# Antibody substitutions against a carboxymuconolactone decarboxylase-like protein

The target is a carboxymuconolactone decarboxylase-like domain-containing protein from Burkholderiales.

Target sequence: MKSDRYHAGISRLREIYGVVGENVIANLEEIAPDFAKYVAESFGDVYLREGLDLRARELSVVTALATLGSATPQLKVHLHGALSVGCTREEIVEIFMQLAFYAGVPVALNVLFAAKEVFRECDAVSQKATLDR

Starting antibody Fv, numbered sequentially along each chain: VH: EVQLQESGPSLVKPSQTLSLTCSVTGDSVIEGSWSWIRKFPGNKLEYMGYIDFLGETEYHPSLKSRISITRDTSKNQYYLQLNSVTTEDTATYYCARILKGYWGQGTSVTVSS VL: DIVLTQSPATLSVTPGDSVSLSCRASQSIYSVLHWYQQKSHESPRLLIKYTNYRASGIPSRFSGSGSGTDFTLSINSVETEDFGMYFCQQTEKQLRTFGGGTKLEIK

The predicted pose of the binder on its target:
């Protein structure tokens, strides 16, 4: 049986990340159901709080993941999340350029190119929808 | 300043397709999720569906066979199509960016012969 | 399908009164219940999300409580701008169902 916290967490993930967010939890449930529960509940515990708006939260998360360097799949999920909550492509580029001063140019280049891939993915989806009309 | 504005016909005949446009300024339709909601006479609200940043859609099951939500990112617009309308589809239709709390003013559509 | 039943259908009060609006779900929606306000000729406005989180800019006189199937919107010291329709909405299931509404009107 799943808790109220779990359901709030799943609903919040869906609001921010849509299908991508739901798929992360669904895939975790197949291999690590207790951890999927932990992730969903913990996400809701933090992301429902009003102390920081979603824009600021997602900019902070993409910076943290970029600095780690080994979390590119999660970085891309959160880049989509950042765009979803209203961060602009320009803001994402600016914060990754800024990162060079604190984490080094190679890190900044890697995450700028990851952002470029995310932007290209968003543009490709848009182009396909237009052609299918 | 984010603004959403619905446009389309105010009168549609039964069995035809209702087509509505939501024009968005101050935000981009390629980001986030964009919804259609309608309010029936008698003040009942129905959530119809949304399109997300990947272009994936999710629809109310009762509408799934006849609804389509699409977008045109070059025009910064998204659209509602509702096929095979009946008088039961008479409503005020809203477009909305729910996560941010932005709604259009609504457009009144009557389905009548 | 989840049915949300709001009561009362109409609530007549004097400014300064405190009121409670009820929303009951036909099955558990845990805490995934939101409250909207809609005034005449306006679009809906989110008041409370996830049972008890006030949306940005919503006055502290609005609060929410409940869990499972029983939920309450409370308004302490109703003000003249508070009159209008109030809807609950669940998003636990993808249907995103709305309740039938409660009209808050001046006595």
């Amino acid at each position: 049986m799943k808790s109220d916290r779990y359901h709030a967490g799943i609903s919040r993930l869906r609001e921010i990340y849509g299908v991508v967010g739901e798929n992360v939890i669904a895939n975790l449930e197949e291999i690590a159901p207790d951890f999927a529960k932990y992730v969903a509940e913990s996400f809701g515990d933090v992301y429902l709080r009003e102390g920081l708006d979603l824009r600021a939260r997602e900019l902070s998360v993409v910076t943290a993941l970029a600095t780690l360097g080994s979390a590119t799949p999660q970085l891309k999920v959160h880049l989509h999340g950042a765009l979803s909550v209203g961060c602009t492509r320009e803001e994402i580029v600016e914060i990754f350029m800024q990162l060079a001063f604190y984490a080094g140019v190679p890190v900044a280049l890697n995450v700028l190119f990851a952002a470029k891939e995310v932007f290209r993915e968003c543009d490709a989806v848009s182009q396909k929808a237009t052609l299918d009309r | 300043e984010v603004q959403l504005q619905e446009s389309g016909p105010s009168l549609v005949k039964p069995s035809q397709t209702l087509s509505l446009t939501c024009s968005v300024t101050g935000d981009s339709v390629i980001e986030g999720s964009w919804s259609w909601i309608r309010k029936f006479p008698g003040n009942k609200l129905e959530y119809m569906g949304y399109i997300d940043f990947l272009g994936e859609t999710e629809y109310h099951p009762s509408l799934k066979s006849r609804i389509s939500i699409t977008r045109d990112t070059s025009k910064n617009q998204y659209y509602l199509q509702l096929n095979s309308v009946t008088t039961e589809d008479t409503a005020t239709y809203y477009c909305a960016r729910i996560l941010k709390g932005y709604w259009g003013q609504g457009t009144s559509v009557t389905v009548s012969s | 399908d989840i049915v949300l039943t709001q009561s009362p259908a109409t609530l007549s009060v004097t400014p300064g009164d405190s009121v409670s609006l009820s929303c009951r779900a036909s099955q558990s929606i845990y805490s995934v219940l939101h409250w909207y306000q809609q005034k005449s000729h306006e679009s809906p406005r989110l008041l409370i999300k996830y049972t008890n989180y006030r949306a940005s800019g919503i006055p502290s006189r609005f609060s929410g409580s409940g869990s499972g199937t029983d939920f309450t919107l409370s308004i302490n010291s109703v003000e003249t701008e508070d009159f209008g329709m109030y809807f609950c909405q669940q998003t636990e299931k993808q249907l995103r169902t709305f309740g039938g509404g409660t009209k808050l009107e001046i006595k």

All structures and effects here come from computational prediction, and none is measured.

## Heavy isoleucine 30 to glutamate, light threonine 91 to isoleucine

Q: Heavy Ile30 grazes target Arg89, Asp123 and Ser126, while light Thr91 hydrogen-bonds to target Ser11 and, through its own backbone, Arg14. What does replacing both do?

A: The pair is predicted to destabilize the complex, so the starting design remains the incumbent. No reliable pose emerges. Losing the threonine hydroxyl may matter, but neither substitution is tested alone.

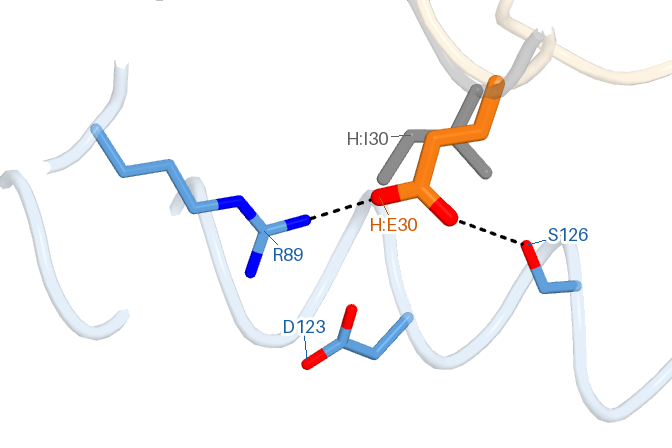
Heavy isoleucine 30 to glutamate near target Arg89, Asp123 and Ser126, with the old side chain gray, the new one orange and target residues blue. Only one of the repeated predictions is pictured each time, with dashes for its possible hydrogen bonds; a bond that most other predictions lack is treated as absent in the text.

## Heavy glutamate 31 to tyrosine, heavy aspartate 52 to phenylalanine

Q: In the first heavy loop, Glu31 rests against target Leu83; in the second, Asp52 brushes target Val19. How do aromatic replacements fare?

A: Together they are predicted to stabilize the complex, and this variant becomes the incumbent. Heavy Tyr31 keeps target Leu83, adds Cys122 and hydrogen-bonds to Arg89. Heavy Phe52 lies against target Tyr17 and Gly18. Elsewhere, heavy Glu56 engages target Val19, and light Thr91 loses its bond to target Ser11. Rings probably suit these largely nonpolar patches better than acids, though their separate contributions are unknown.

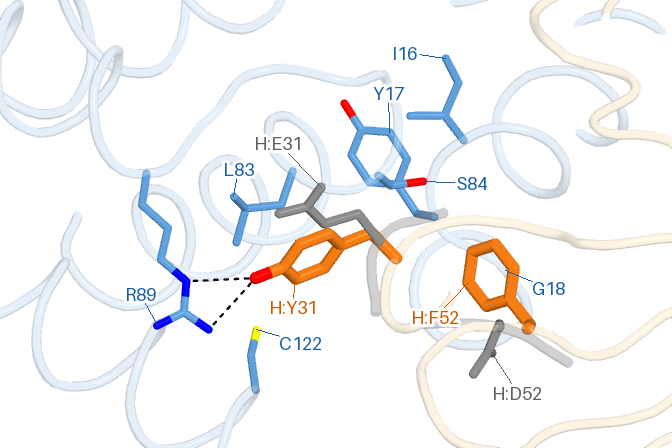
Heavy glutamate 31 to tyrosine and aspartate 52 to phenylalanine, with target Tyr17, Gly18, Leu83, Arg89 and Cys122.

## Heavy leucine 99 to phenylalanine

Q: Leu99, in the third heavy loop, sits against target Glu15 and Leu54. What happens with a larger side chain?

A: Phenylalanine is predicted to destabilize the complex and is dropped. It keeps those contacts and adds target Ile16 and Val85, so contacts alone do not explain the result. The rigid ring may fit awkwardly.

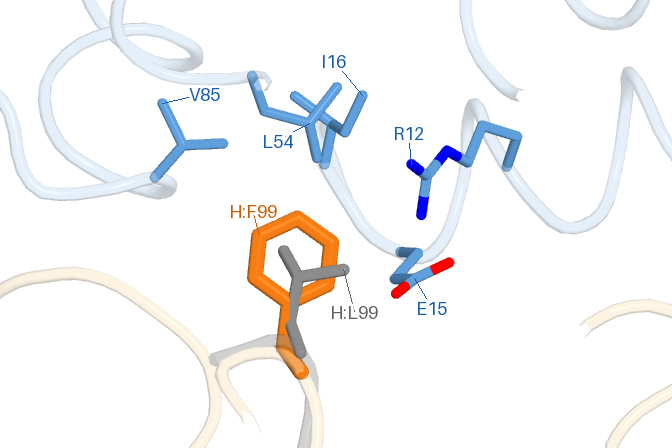
Heavy leucine 99 to phenylalanine, with target Glu15, Ile16, Leu54 and Val85.

## Light tyrosine 50 to arginine

Q: Tyr50, in the second light loop, lies against target Ala8, Ser11, Glu15 and Leu48, hydrogen-bonding to Ser11, Glu15 and the Arg12 backbone. How does arginine compare?

A: It is predicted to destabilize the complex greatly, and the incumbent stands. The model finds no dependable pose. Arginine could pair with target Glu15, but probably cannot match a ring that both covers the helix and positions a hydroxyl.

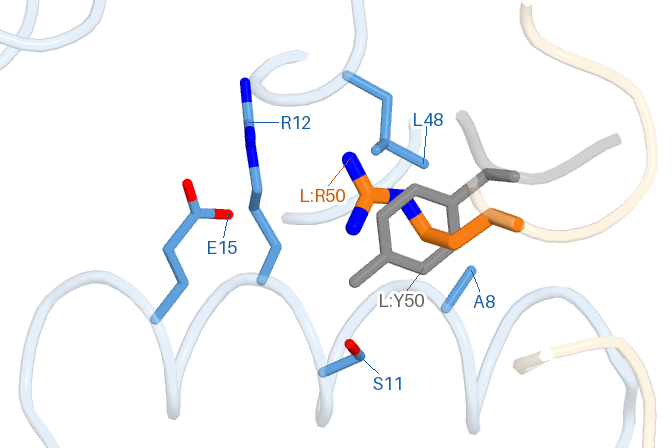
Light tyrosine 50 to arginine, with target Ala8, Ser11, Arg12, Glu15 and Leu48.

## Heavy isoleucine 30 to valine, light tyrosine 30 to aspartate

Q: Heavy Ile30 now touches target Ser126, and Tyr30, in the first light loop, covers target Asp4 and His7. What comes of shrinking both?

A: The variant is predicted to destabilize the complex severely and is set aside, with no trustworthy pose. Removing the ring and putting an acid beside target Asp4 is a plausible cause, though valine may contribute.

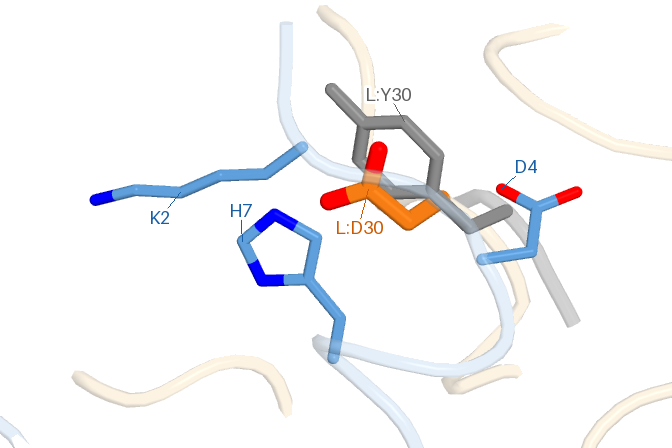
Light tyrosine 30 to aspartate, with target Lys2, Asp4 and His7.

## Heavy leucine 99 to valine

Q: Heavy Leu99 spans target Glu15 and Leu54. What does a shorter side chain do?

A: Valine is predicted to destabilize the complex, so leucine stays. It still meets target Glu15 but no longer reaches Leu54. Alongside the phenylalanine result, this suggests that the site favors leucine's particular length and shape.

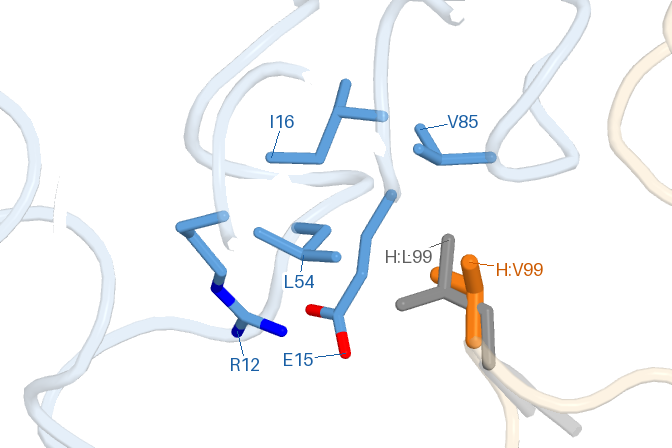
Heavy leucine 99 to valine, with target Glu15 and Leu54.

## Heavy tyrosine 31 to histidine, light tyrosine 30 to arginine

Q: Heavy Tyr31 contacts target Leu83 and Cys122 and hydrogen-bonds to Arg89; light Tyr30 lies on target Asp4 and His7. What if both change?

A: The pair is predicted to destabilize the complex sharply and is discarded. Its placement is uncertain. Histidine lacks tyrosine's reach and arginine its aromatic face, so either could be responsible.

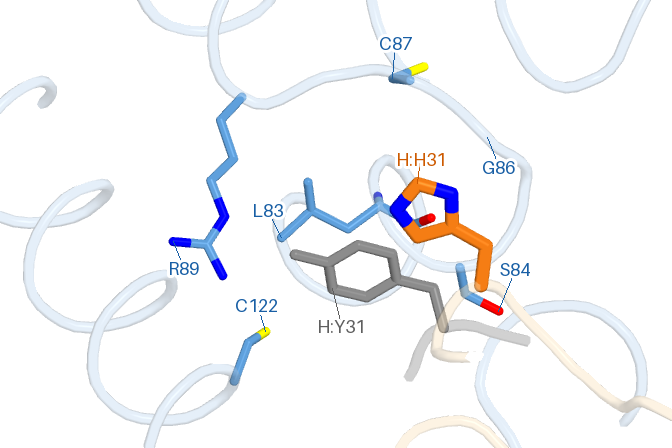
Heavy tyrosine 31 to histidine, with target Leu83, Arg89 and Cys122.

## Light tyrosine 30 to leucine, light glutamate 92 to aspartate

Q: Light Tyr30 meets target Asp4 and His7, and Glu92, in the third light loop, touches and hydrogen-bonds to the same histidine. How do smaller residues fare?

A: They are predicted to destabilize the complex substantially, leaving the incumbent in place. No firm pose results. Leucine has no ring and aspartate is a carbon shorter, so both may loosen the hold on target His7.

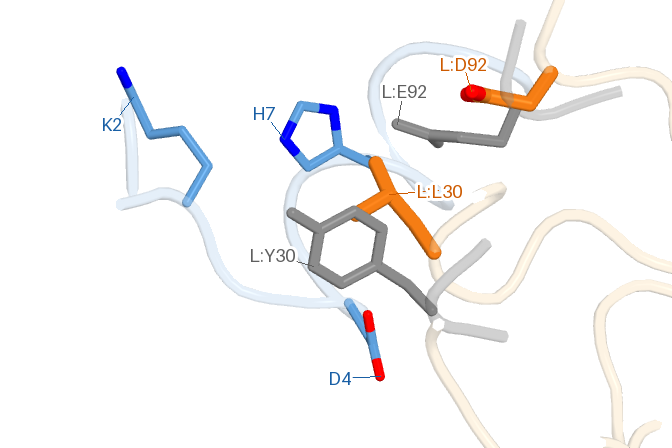
Light tyrosine 30 to leucine and glutamate 92 to aspartate, with target Asp4 and His7.

## Light tyrosine 30 to glutamate

Q: What happens when only light Tyr30, against target Asp4 and His7, is replaced?

A: Glutamate is predicted to destabilize the complex greatly and is not kept. The pose is again unresolved. Charge repulsion may contribute, but variants carrying leucine or arginine here also suffer, making the lost ring the likelier common cause.

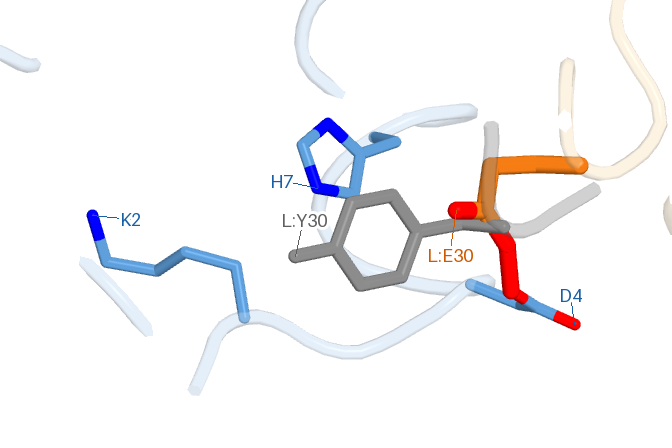
Light tyrosine 30 to glutamate, with target Lys2, Asp4 and His7.

## Heavy isoleucine 30 to glutamate, heavy lysine 100 to tyrosine

Q: Heavy Ile30 rests on target Ser126, while Lys100, in the third heavy loop, skims target Val85 and Gly86. What does this pairing do?

A: It is predicted to stabilize the complex and becomes the incumbent. Heavy Glu30 forms a salt bridge with target Arg89, despite the like charge of nearby Asp123. Heavy Tyr100 settles against target Leu54 and Val85, hydrogen-bonding to the latter's backbone. Either could help. The first variant also carried heavy Glu30, so its setback may reflect light Ile91 or the different background.

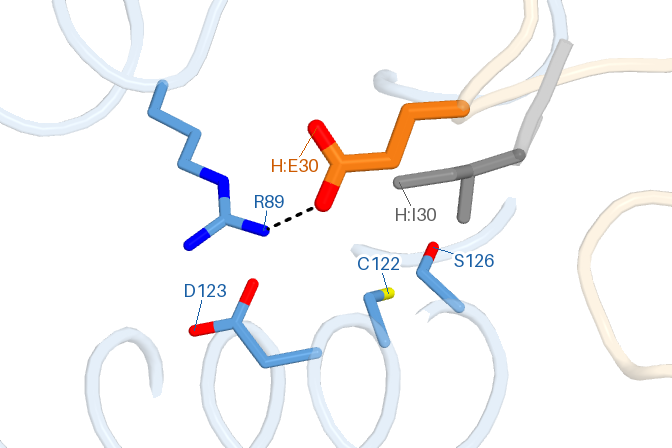
Heavy isoleucine 30 to glutamate, with target Arg89, Asp123 and Ser126.

## Heavy phenylalanine 52 to methionine, light glutamate 92 to histidine

Q: Heavy Phe52 now covers target Ile16, Tyr17 and Gly18, and light Glu92 hydrogen-bonds to target His7. What follows from exchanging both?

A: The variant is predicted to destabilize the complex markedly, and the incumbent holds. No credible pose appears. Losing either the flat ring or the carboxylate could account for this.

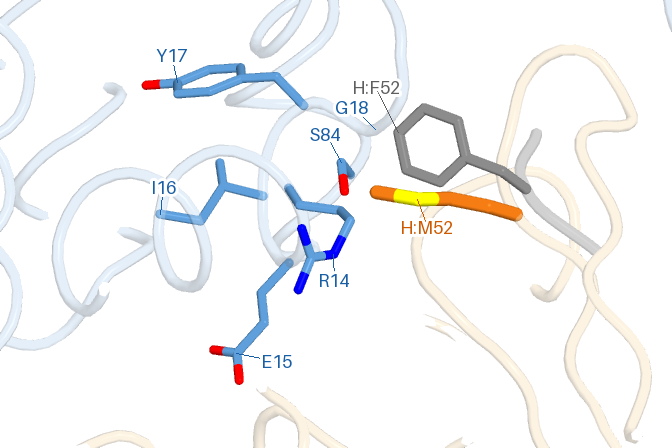
Heavy phenylalanine 52 to methionine, with target Ile16, Tyr17 and Gly18.

## Heavy leucine 99 to asparagine, light tyrosine 30 to glutamine

Q: Heavy Leu99 now touches target Glu15, Leu54 and Val85; light Tyr30 still covers target Asp4 and His7. How do amides compare?

A: They are predicted to destabilize the complex severely and are dropped. The model cannot place the antibody reliably. Both substitutions remove nonpolar surface at positions already shown to be sensitive, so both may contribute.

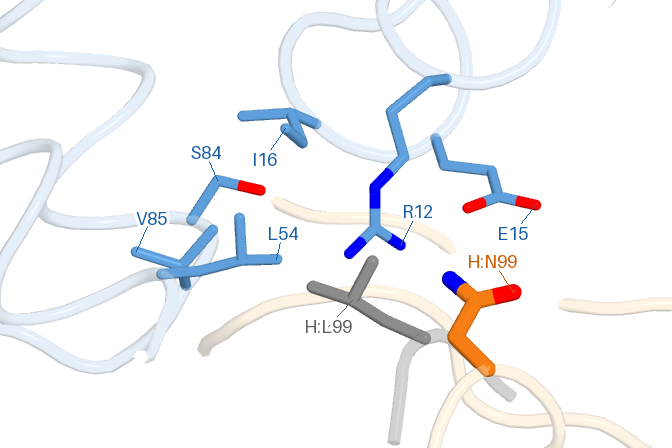
Heavy leucine 99 to asparagine, with target Glu15, Leu54 and Val85.

## Heavy phenylalanine 53 to glutamine

Q: Phe53, in the second heavy loop, leans on target His80. What does an amide do here?

A: Glutamine is predicted to stabilize the complex, making this variant the incumbent. It nestles against target Ser84 and hydrogen-bonds to the His80 side chain and the backbones of both residues, while heavy Phe52 loses target Ile16. The amide probably satisfies polar groups that phenylalanine could only cover.

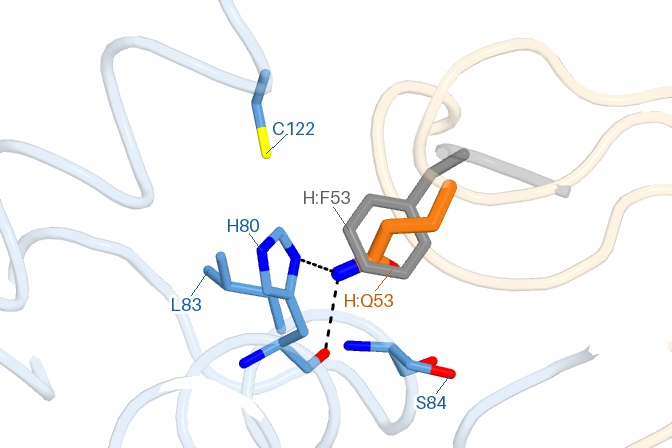
Heavy phenylalanine 53 to glutamine, with target His80 and Ser84.

## Light alanine 55 to valine, light arginine 96 to tryptophan

Q: Light Ala55 has no consistent target contact, and light Arg96 sits near the like-charged target Arg14. What does replacing both do?

A: Predicted stability is essentially unchanged, so neither is kept. Light Val55 grazes target Glu50, which gains a hydrogen bond from the light Ser56 backbone, and light Trp96 makes no lasting contact. The apparent charge conflict may cost little.

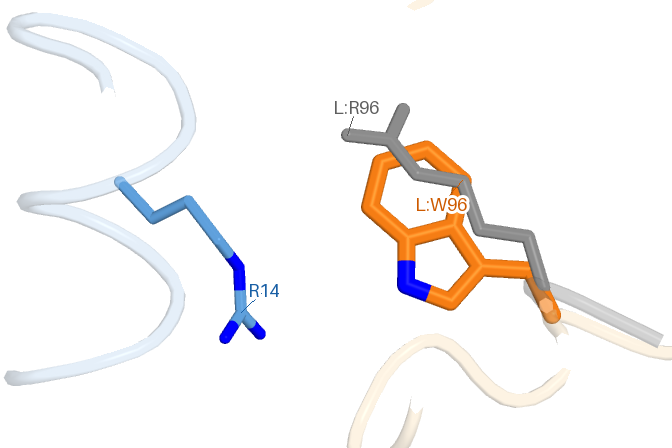
Light arginine 96 to tryptophan, with target Arg14.

## Heavy tyrosine 100 to lysine

Q: Heavy Tyr100 lies against target Leu54 and Val85 and bonds to the Val85 backbone. What happens when lysine returns?

A: The predicted stability stays about the same, and the incumbent keeps tyrosine. Lysine only brushes target Val85 and Gly86, and heavy Leu99 loses target Val85. The tyrosine contacts thus seem dispensable, hinting that heavy Glu30 supplied most of their joint gain, although heavy Gln53 has since been added.

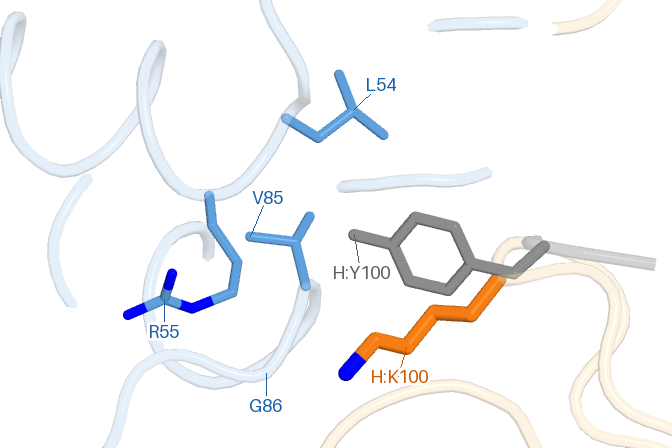
Heavy tyrosine 100 to lysine, with target Leu54, Val85 and Gly86.

## The final design

The best design is the heavy Gln53 variant, which also carries heavy Glu30, Tyr31, Phe52 and Tyr100 and the original light chain. Its complex is predicted to be far more stable than the starting one, with a confidently modelled interface.

Final sequence: VH: EVQLQESGPSLVKPSQTLSLTCSVTGDSVEYGSWSWIRKFPGNKLEYMGYIFQLGETEYHPSLKSRISITRDTSKNQYYLQLNSVTTEDTATYYCARILYGYWGQGTSVTVSS VL: DIVLTQSPATLSVTPGDSVSLSCRASQSIYSVLHWYQQKSHESPRLLIKYTNYRASGIPSRFSGSGSGTDFTLSINSVETEDFGMYFCQQTEKQLRTFGGGTKLEIK

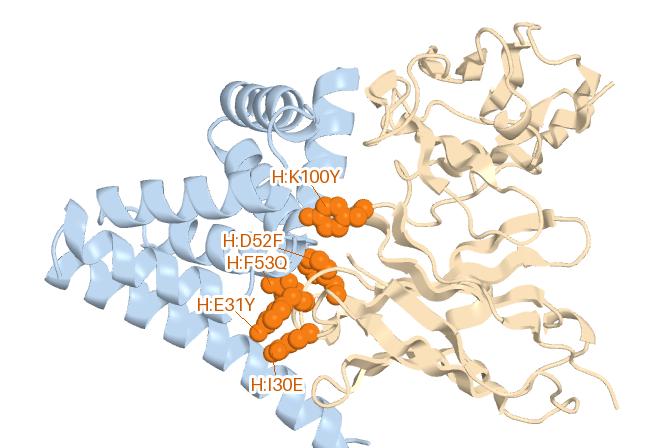
The whole final complex, with the target pale blue, the antibody pale orange and side chains that differ from the start as orange spheres.

## What this target wants from a binder

The predictions favor tyrosines at light 30 and 50, covering the target helix from Asp4 to Glu15. Light Glu92 also looks worth keeping against target His7, though it is never changed alone.

On the heavy chain, they favor leucine at 99, reaching target Leu54, and glutamine at 53, bonding to target His80 and Ser84. Paired substitutions support an acid at heavy 30 facing target Arg89, tyrosine at heavy 31 against target Leu83 and Cys122, and phenylalanine at heavy 52 on target Tyr17 and Gly18. Heavy 100 and light 55 and 96 appear more tolerant.

The predictions argue against trading either light tyrosine for a nonaromatic residue, resizing heavy Leu99, or assuming that extra contacts make a more stable complex.